Target, exodeoxyribonuclease III from Bacteroidota: MVKENMKIISYNVNGIRAALKKDFIGWLKSANPDVICLQETKAMKEQLDLEVFEEAGYIYNYWYSAQKKGYSGVAILSKIEPNHVEFGTGIESMDFEGRNIRADFDGVSVMSYICHREQTVRD

Starting minibinder, 65 residues: QPPPQKIVVAFTIDGDPADAGNIYEYTYDKDDKPDSVDDDIVLLKEPDEKTKKFLLKLVKIIFGL

A model of the two together, with the target as the first chain:
């Protein structure tokens, strides 16, 4: 019997380092998603101890940070190896600020995305 | 390469303080097949109409739909 339910969480952490201080890892283990999409990570990958995520079972983790420090940033953390991962939208004018990661799995693709406020209010 | 059966969009609105700390959850079930085209793209929160139109256009561009 194949049991292929995939629990996916979206979480605007508003600073991943602040979330870690508030026991993000304990919450993550309890929630136990297969894939979690983070927005507003506000950290460079190099500033993080990735082993804390990997020890919780998220050995497939992808981070896309803005060039400006402390700004924007998205991540996808997964217990399941994706078939393909793509950073950015492919639209160059939108790809400077760490706003999108796409991860493809069997039967489902997941985007972790920060929607630019300018796009929602310019009309 | 065939298109995915579901596209799940986990997003936030940049600069909206109401989005900070928000958690949304979706369970994908391979055995539950949607009947409509609109069910191929899942937005994990309900945006306003302008944002929804933008997101749907963006997803279609990214995935070549």
């Amino acid at each position: 019997m194949v049991k292929e339910n995939m629990k996916i969480i979206s979480y605007n952490v508003n600073g991943i380092r602040a979330a870690l201080k508030k026991d993000f890892i304990g919450w993550l283990k309890s929630a136990n998603p297969d894939v979690i999409c983070l927005q507003e990570t506000k950290a460079m990958k190099e500033q993080l101890d990735l082993e804390v995520f990997e020890e919780a079972g998220y050995i497939y983790n992808y981070w896309y940070s803005a060039q400006k420090k402390g700004y924007s940033g998205v991540a996808i953390l997964s217990k399941i190896e994706p078939n393909h991962v793509e950073f950015g939208t492919g639209i160059e004018s939108m790809d400077f600020e760490g706003r999108n990661i796409r991860a493809d799995f069997d039967g489902v693709s997941v985007m972790s995305y920060i929607c630019h406020r300018e796009q929602t209010v310019r009309d | 390469q065939p298109p995915p059966q579901k596209i799940v969009v986990a997003f936030t609105i940049d600069g909206d303080p109401a989005d900070a700390g928000n958690i949304y959850e979706y369970t994908y079930d391979k055995d539950d097949k949607p009947d409509s085209v609109d069910d191929d793209i899942v937005l994990l929160k309900e945006p306003d109409e302008k944002t929804k139109k933008f997101l749907l256009k963006l997803v279609k561009i990214i995935f070549g739909l």

In the starting complex, the binder's first strand paired with target Gly107 to Cys115, and its second with target Met6 to Asn12. A binder helix covered target Thr89, Ile91, Met94, Met111 and Tyr113. All structures and changes in binding were computational predictions, and none was checked by experiment.

Each design was compared with the parent sequence, the best one up to that point. Mutations always refer to the binder.

## Design 1

Asp29Tyr and Ile62Gln left predicted binding about the same. Tyr29, on the second strand, packed against target Asn5, which aspartate had only grazed. In the helix, Gln62 gave up isoleucine's contact with target Met111 but hydrogen-bonded to the backbone of target Thr89, possibly an even trade.

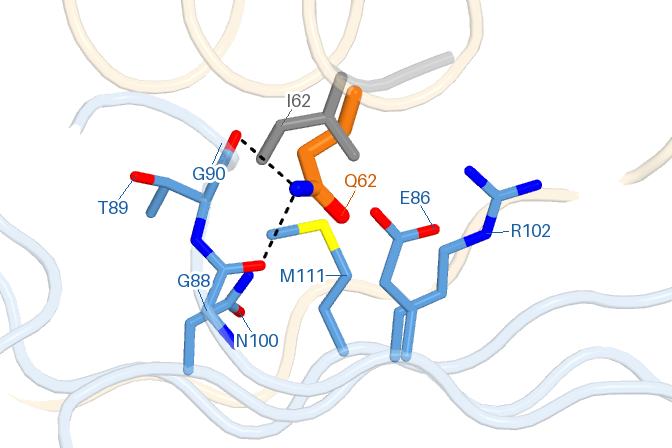
Ile62Gln near target Thr89, Arg102 and Met111, with the old side chain gray, the new one orange and target residues blue. Only one of the repeated predictions is pictured each time, with dashes for its possible hydrogen bonds; the description keeps to bonds found in a majority of the models.

## Design 2

Gly15Leu with Leu44Met was computed to be neutral. Loop residue 15 lost its backbone hydrogen bond to target Arg117, which formed a salt bridge with binder Asp16 instead. On the third strand, flexible Met44 reached target Ile8, Ile9 and Ser10, whereas leucine had only brushed the serine.

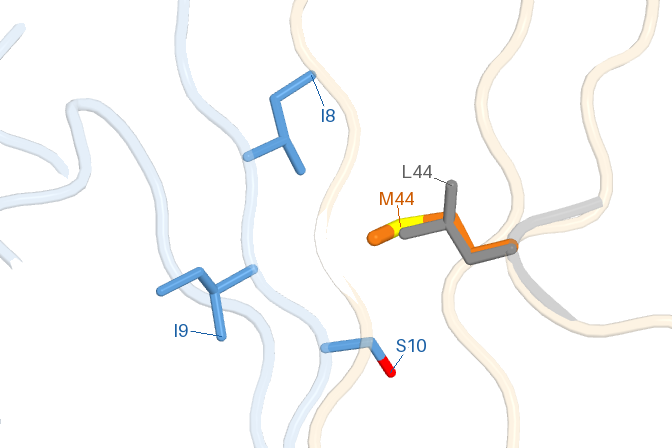
Leu44Met beside target Ile8, Ile9 and Ser10.

## Design 3

Ala20Leu and Leu44Tyr were expected to hurt binding. Tyr44 packed on the same target residues as methionine had and added a hydrogen bond to the backbone of target Ile8. However, Leu20 lost alanine's contact with target Asn14, and binder Asp19 lost its hydrogen bond to target Asn12. Disturbance of this loop may have outweighed the gain.

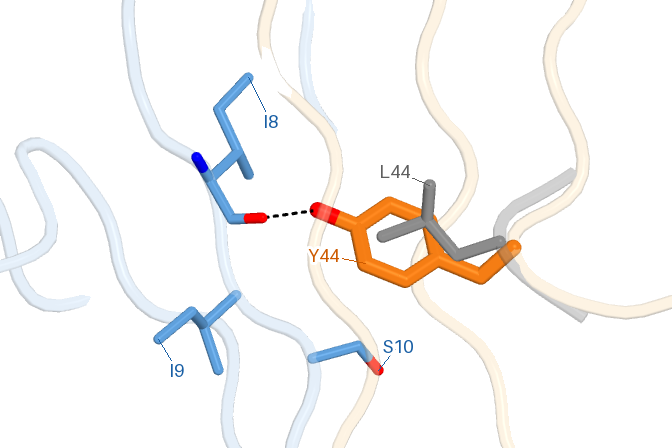
Leu44Tyr beside target Ile8, Ile9 and Ser10.

## Design 4

Val8Ile and Phe11Tyr, both on the first strand, had little predicted effect. The larger isoleucine kept valine's backbone pairing and added contacts with target Val108 and Val110. Tyr11 rested on target Tyr113 as phenylalanine had, with no new target bond from its hydroxyl.

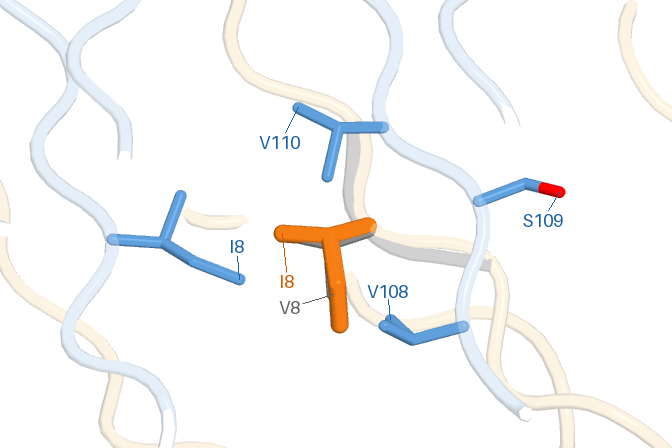
Val8Ile among target Ile8, Val108 and Val110.

## Design 5

With Ala10Val and Gly15Ser, predicted binding was weaker. Ser15 preserved the hydrogen bond to target Arg117. Val10, on the first strand, gained contact with target Ser112 but lost a backbone hydrogen bond to target Gln39. Binder Val8 and Val9 also lost packing, suggesting that the branched side chain crowded the strand.

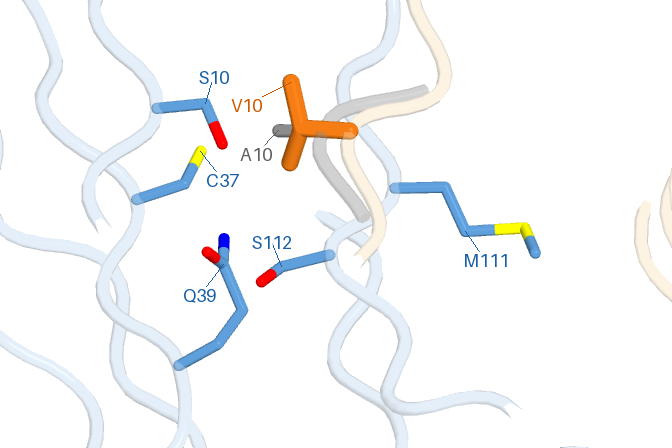
Ala10Val near target Ser10, Cys37, Gln39 and Ser112.

## Design 6

Gln5Leu and Val9Leu made no clear difference to predicted binding. In the N-terminal loop, Leu5 exchanged a backbone hydrogen bond with target Gly107 for packing on target Val108 and Ser109. Leu9 retained valine's hydrophobic contact with target Met111.

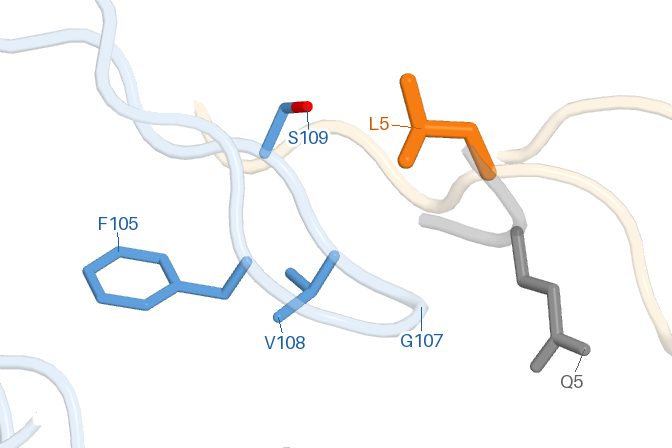
Gln5Leu near target Gly107, Val108 and Ser109.

## Design 7

Asn22Phe and Phe54His were predicted to diminish binding sharply. Phe22, on the second strand, lost the backbone pairing with target Asn12 and bonded to target Ser10 instead. In the helix, His54 kept phenylalanine's neighbors, target Tyr113, Cys115 and Gln119, and hydrogen-bonded to the tyrosine. Either the disturbed pairing or a more polar ring on this largely hydrophobic patch could have been responsible.

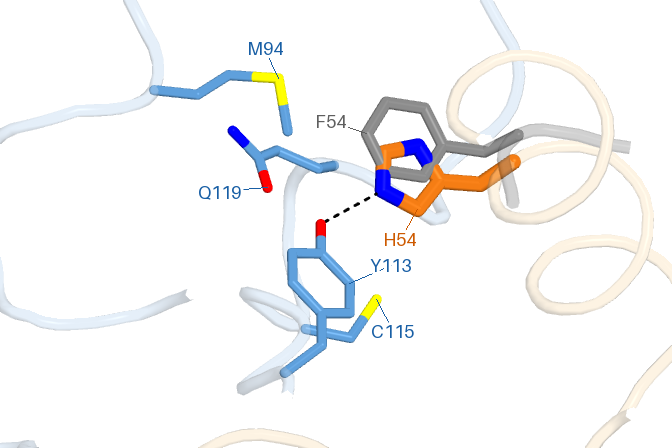
Phe54His among target Met94, Tyr113, Cys115 and Gln119.

## Design 8

Gln5Asn and Ile61Arg were predicted to boost binding, and this design became the parent sequence. Asn5 kept the backbone hydrogen bond to target Gly107 but not glutamine's packing there, while binder Pro4 gained contact with target Val108. Helix residue Arg61 lay against target Ile91 as isoleucine had. Several other packing contacts disappeared, so the interface offered no clear explanation.

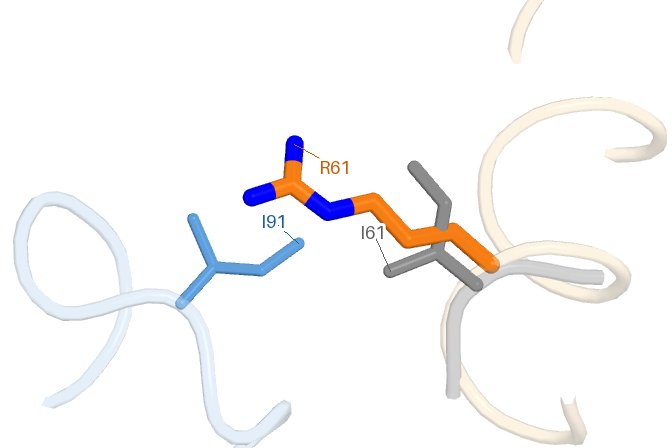
Ile61Arg beside target Ile91.

## Design 9

Ala10Ser with Tyr28Ile was computed to be unfavorable. Ser10 added hydrogen bonds to target Ser10 and Gln39. On the second strand, Ile28 kept its pairing with target Met6 and reached target Ile8, but lost tyrosine's packing and hydrogen bond with target Gly107. That loss, or the cost of burying a hydroxyl at position 10, may explain the result.

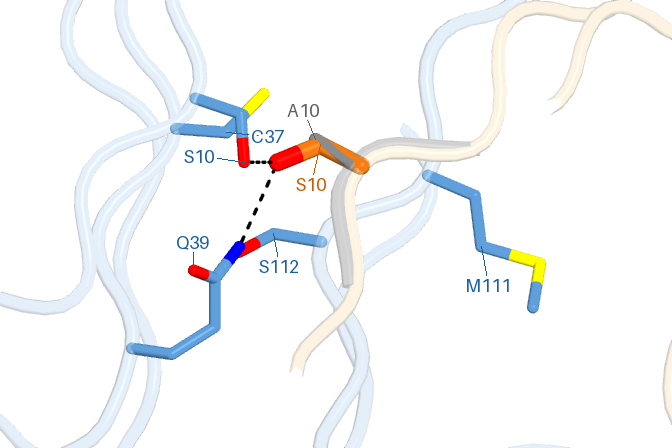
Ala10Ser near target Ser10, Cys37 and Gln39.

## Design 10

Predicted binding was weaker with Tyr28Leu and Leu58Trp. Leu28 still touched target Met6 and Val108 but, having no hydroxyl, could not replace tyrosine's bond to target Gly107. In the helix, Trp58 kept contact with target Met94, yet both it and binder Phe54 lost target Tyr113. The bulky ring may have fitted poorly.

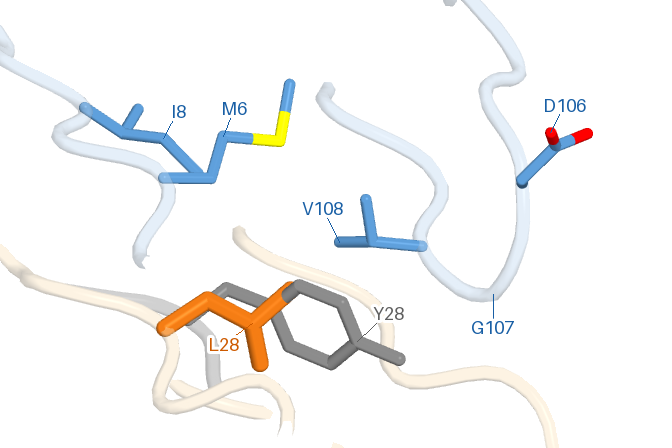
Tyr28Leu near target Met6, Gly107 and Val108.

## Design 11

Lys6Gln and Ile62Trp were expected to hurt binding. Gln6 preserved the first strand's pairing with target Gly107 and Ser109. Trp62 extended isoleucine's contacts to target Glu86, Gly88, Asn100 and Arg102, hydrogen-bonding to the glutamate, while binder Leu58 lost target Met94. The large ring may have unsettled nearby helix packing, although its effect was not isolated.

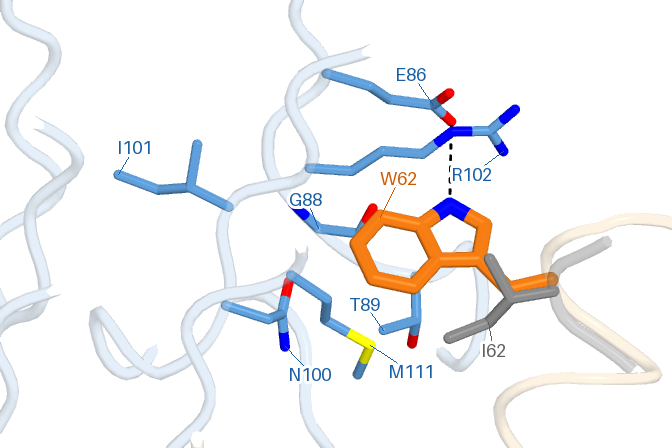
Ile62Trp among target Glu86, Thr89, Arg102 and Met111.

## Design 12

Asn22Asp and Ile23Met were computed to be neutral. Asp22 retained the backbone pairing with target Asn12. Met23 stayed on the aromatic rings of target Tyr11 and Trp27 and also reached target Ile9, remaining a hydrophobic match for this patch.

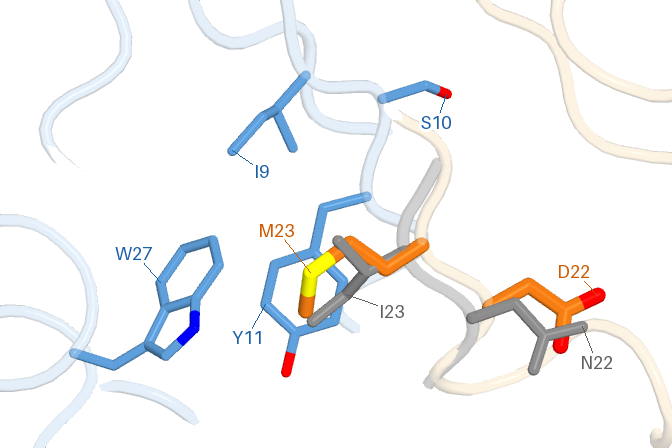
Ile23Met and Asn22Asp near target Ile9, Tyr11 and Trp27.

## Design 13

Predicted binding hardly changed with Asp31Glu and Leu44Val. The longer Glu31 brought a negative charge close to target Glu4, where aspartate had made no steady contact. Val44 packed on target Ser10 more consistently than leucine had.

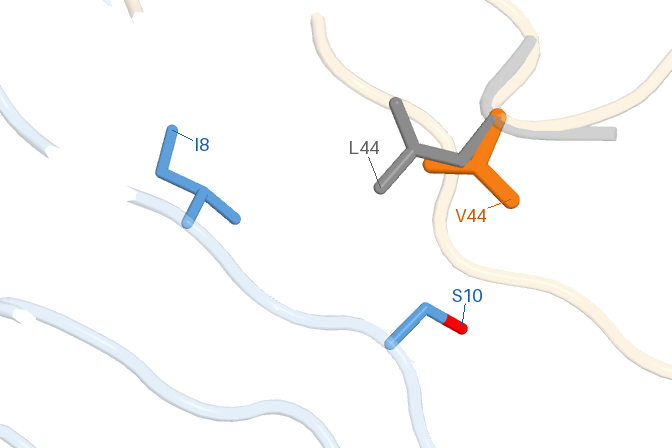
Leu44Val beside target Ile8 and Ser10.

## Design 14

Ile13Phe and Tyr28Pro made predicted binding much weaker. Phe13, on the first strand, kept isoleucine's contacts with target Cys115 and Arg117. Pro28 lost all of tyrosine's contacts, and the binder shifted on the target. Proline lacks a backbone amide hydrogen, so it probably broke the strand pairing with target Met6.

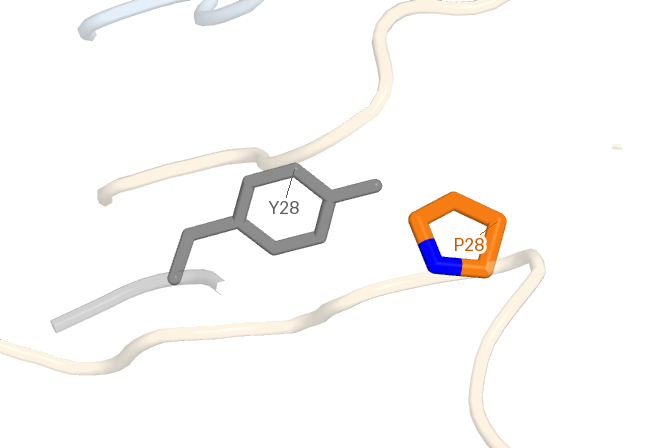
Tyr28Pro, with the old binder superimposed on the new pose.

## Design 15

Ile13Tyr and Ile23Leu were expected neither to help nor to hurt. Tyr13 lost target Cys115 but stayed against target Arg117, which traded its hydrogen bond with binder Gly15 for a salt bridge with binder Asp16. Leu23, like methionine, kept target Tyr11 and Trp27 and added target Ile9.

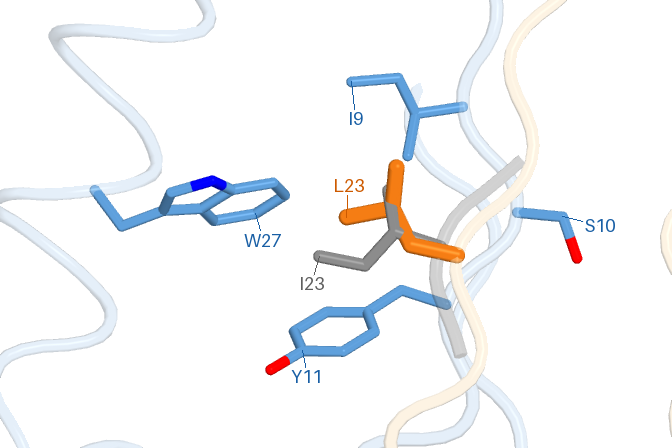
Ile23Leu near target Ile9, Tyr11 and Trp27.

## Design 16

With Asp40Arg and Lys45Gly, predicted binding was stronger, and this design became the parent sequence. Neither loop position made steady contact with the target before or after, so contacts did not explain the gain. An indirect effect on the binder's loop shape or charge distribution was possible.

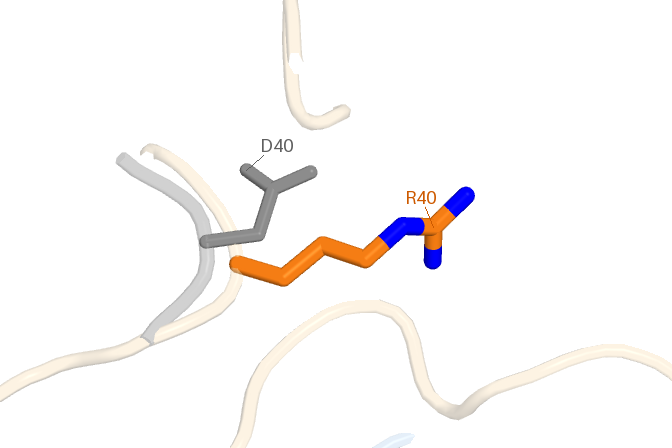
Asp40Arg, with no target residue near enough to show.

## Design 17

Lys50Arg and Arg61Gln, both in the helix, left predicted binding essentially unchanged. Arg50 lost lysine's hydrogen bond to the backbone of target Val121 and only skimmed that region. Gln61 still packed on target Ile91, suggesting that this contact did not need a positive charge.

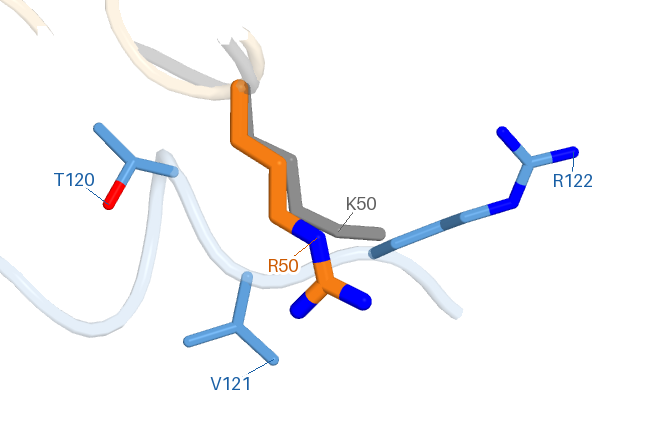
Lys50Arg near target Thr120, Val121 and Arg122.

## Design 18

Val8Ile with Thr12Ser was computed to be neutral. Binder Ile8 again added target Val108 and Val110. On the same strand, Ser12 lacked threonine's methyl group and lost packing on target Asn12 and Ile114. Its hydroxyl kept the bond to that asparagine and added one to target Gln39, perhaps compensating.

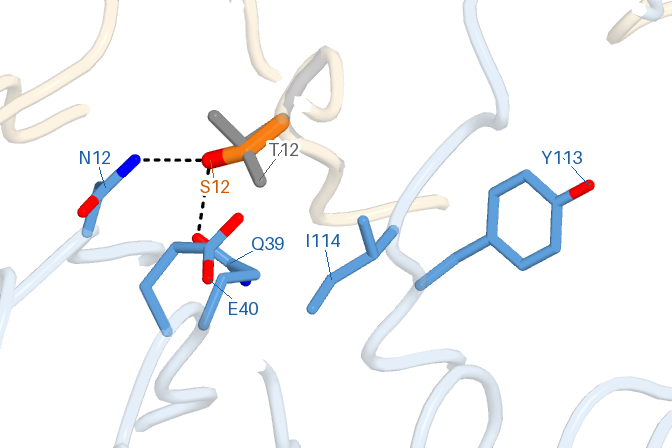
Thr12Ser among target Asn12, Gln39 and Ile114.

## Design 19

Asp29Ser and Asp31Asn had no clear effect on predicted binding. Ser29, like aspartate, made only glancing contact with target Glu4 and Asn5. Asn31 removed a negative charge that lay near target Glu4 in the parent sequence, so that repulsion appeared to matter little.

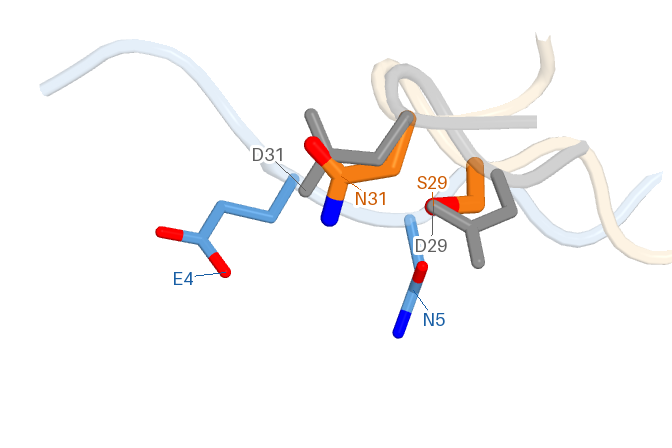
Asp29Ser and Asp31Asn near target Glu4 and Asn5.

## Best design and target preferences

Design 16 was the best overall, carrying Gln5Asn, Asp40Arg, Lys45Gly and Ile61Arg. Its interface was modelled with confidence, and its predicted binding was much stronger than that of the starting minibinder.

Final sequence: QPPPNKIVVAFTIDGDPADAGNIYEYTYDKDDKPDSVDDRIVLLGEPDEKTKKFLLKLVKRIFGL

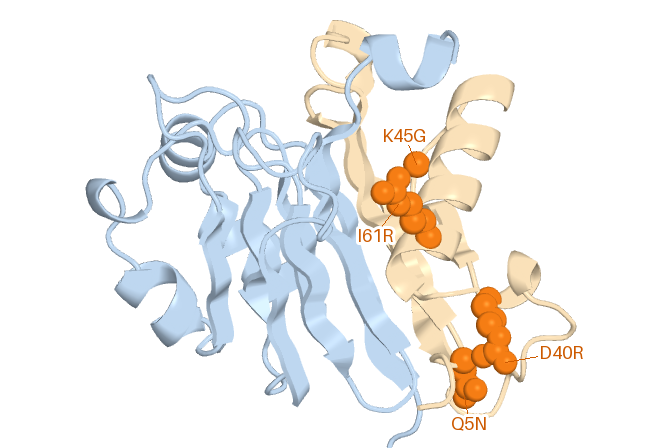
The final complex, with the target pale blue, the binder pale orange and mutated side chains as orange spheres.

Because mutations came in pairs, preferences at single positions remained inferences. Above all, the predictions favored intact backbone pairing along both binder strands. They favored a small alanine at binder position 10, a small hydroxyl-bearing residue at 12, asparagine or aspartate at 22, and aliphatic side chains at 8 and 23. Tyrosine at 28, packing on target Met6 and Val108 and bonding to target Gly107, was preferred in every comparison.

In the binder helix, the predictions favored keeping Phe54 and Leu58 over target Met94 and Tyr113, with a medium-sized residue at 62. Polar residues suited positions 5 and 61, and Arg40 with Gly45 was favored away from the interface. They disfavored designs with proline at 28, tryptophan at 58 or 62, Phe22 with His54, or Leu20 with Tyr44. Extra side-chain contacts alone did not reliably strengthen predicted binding.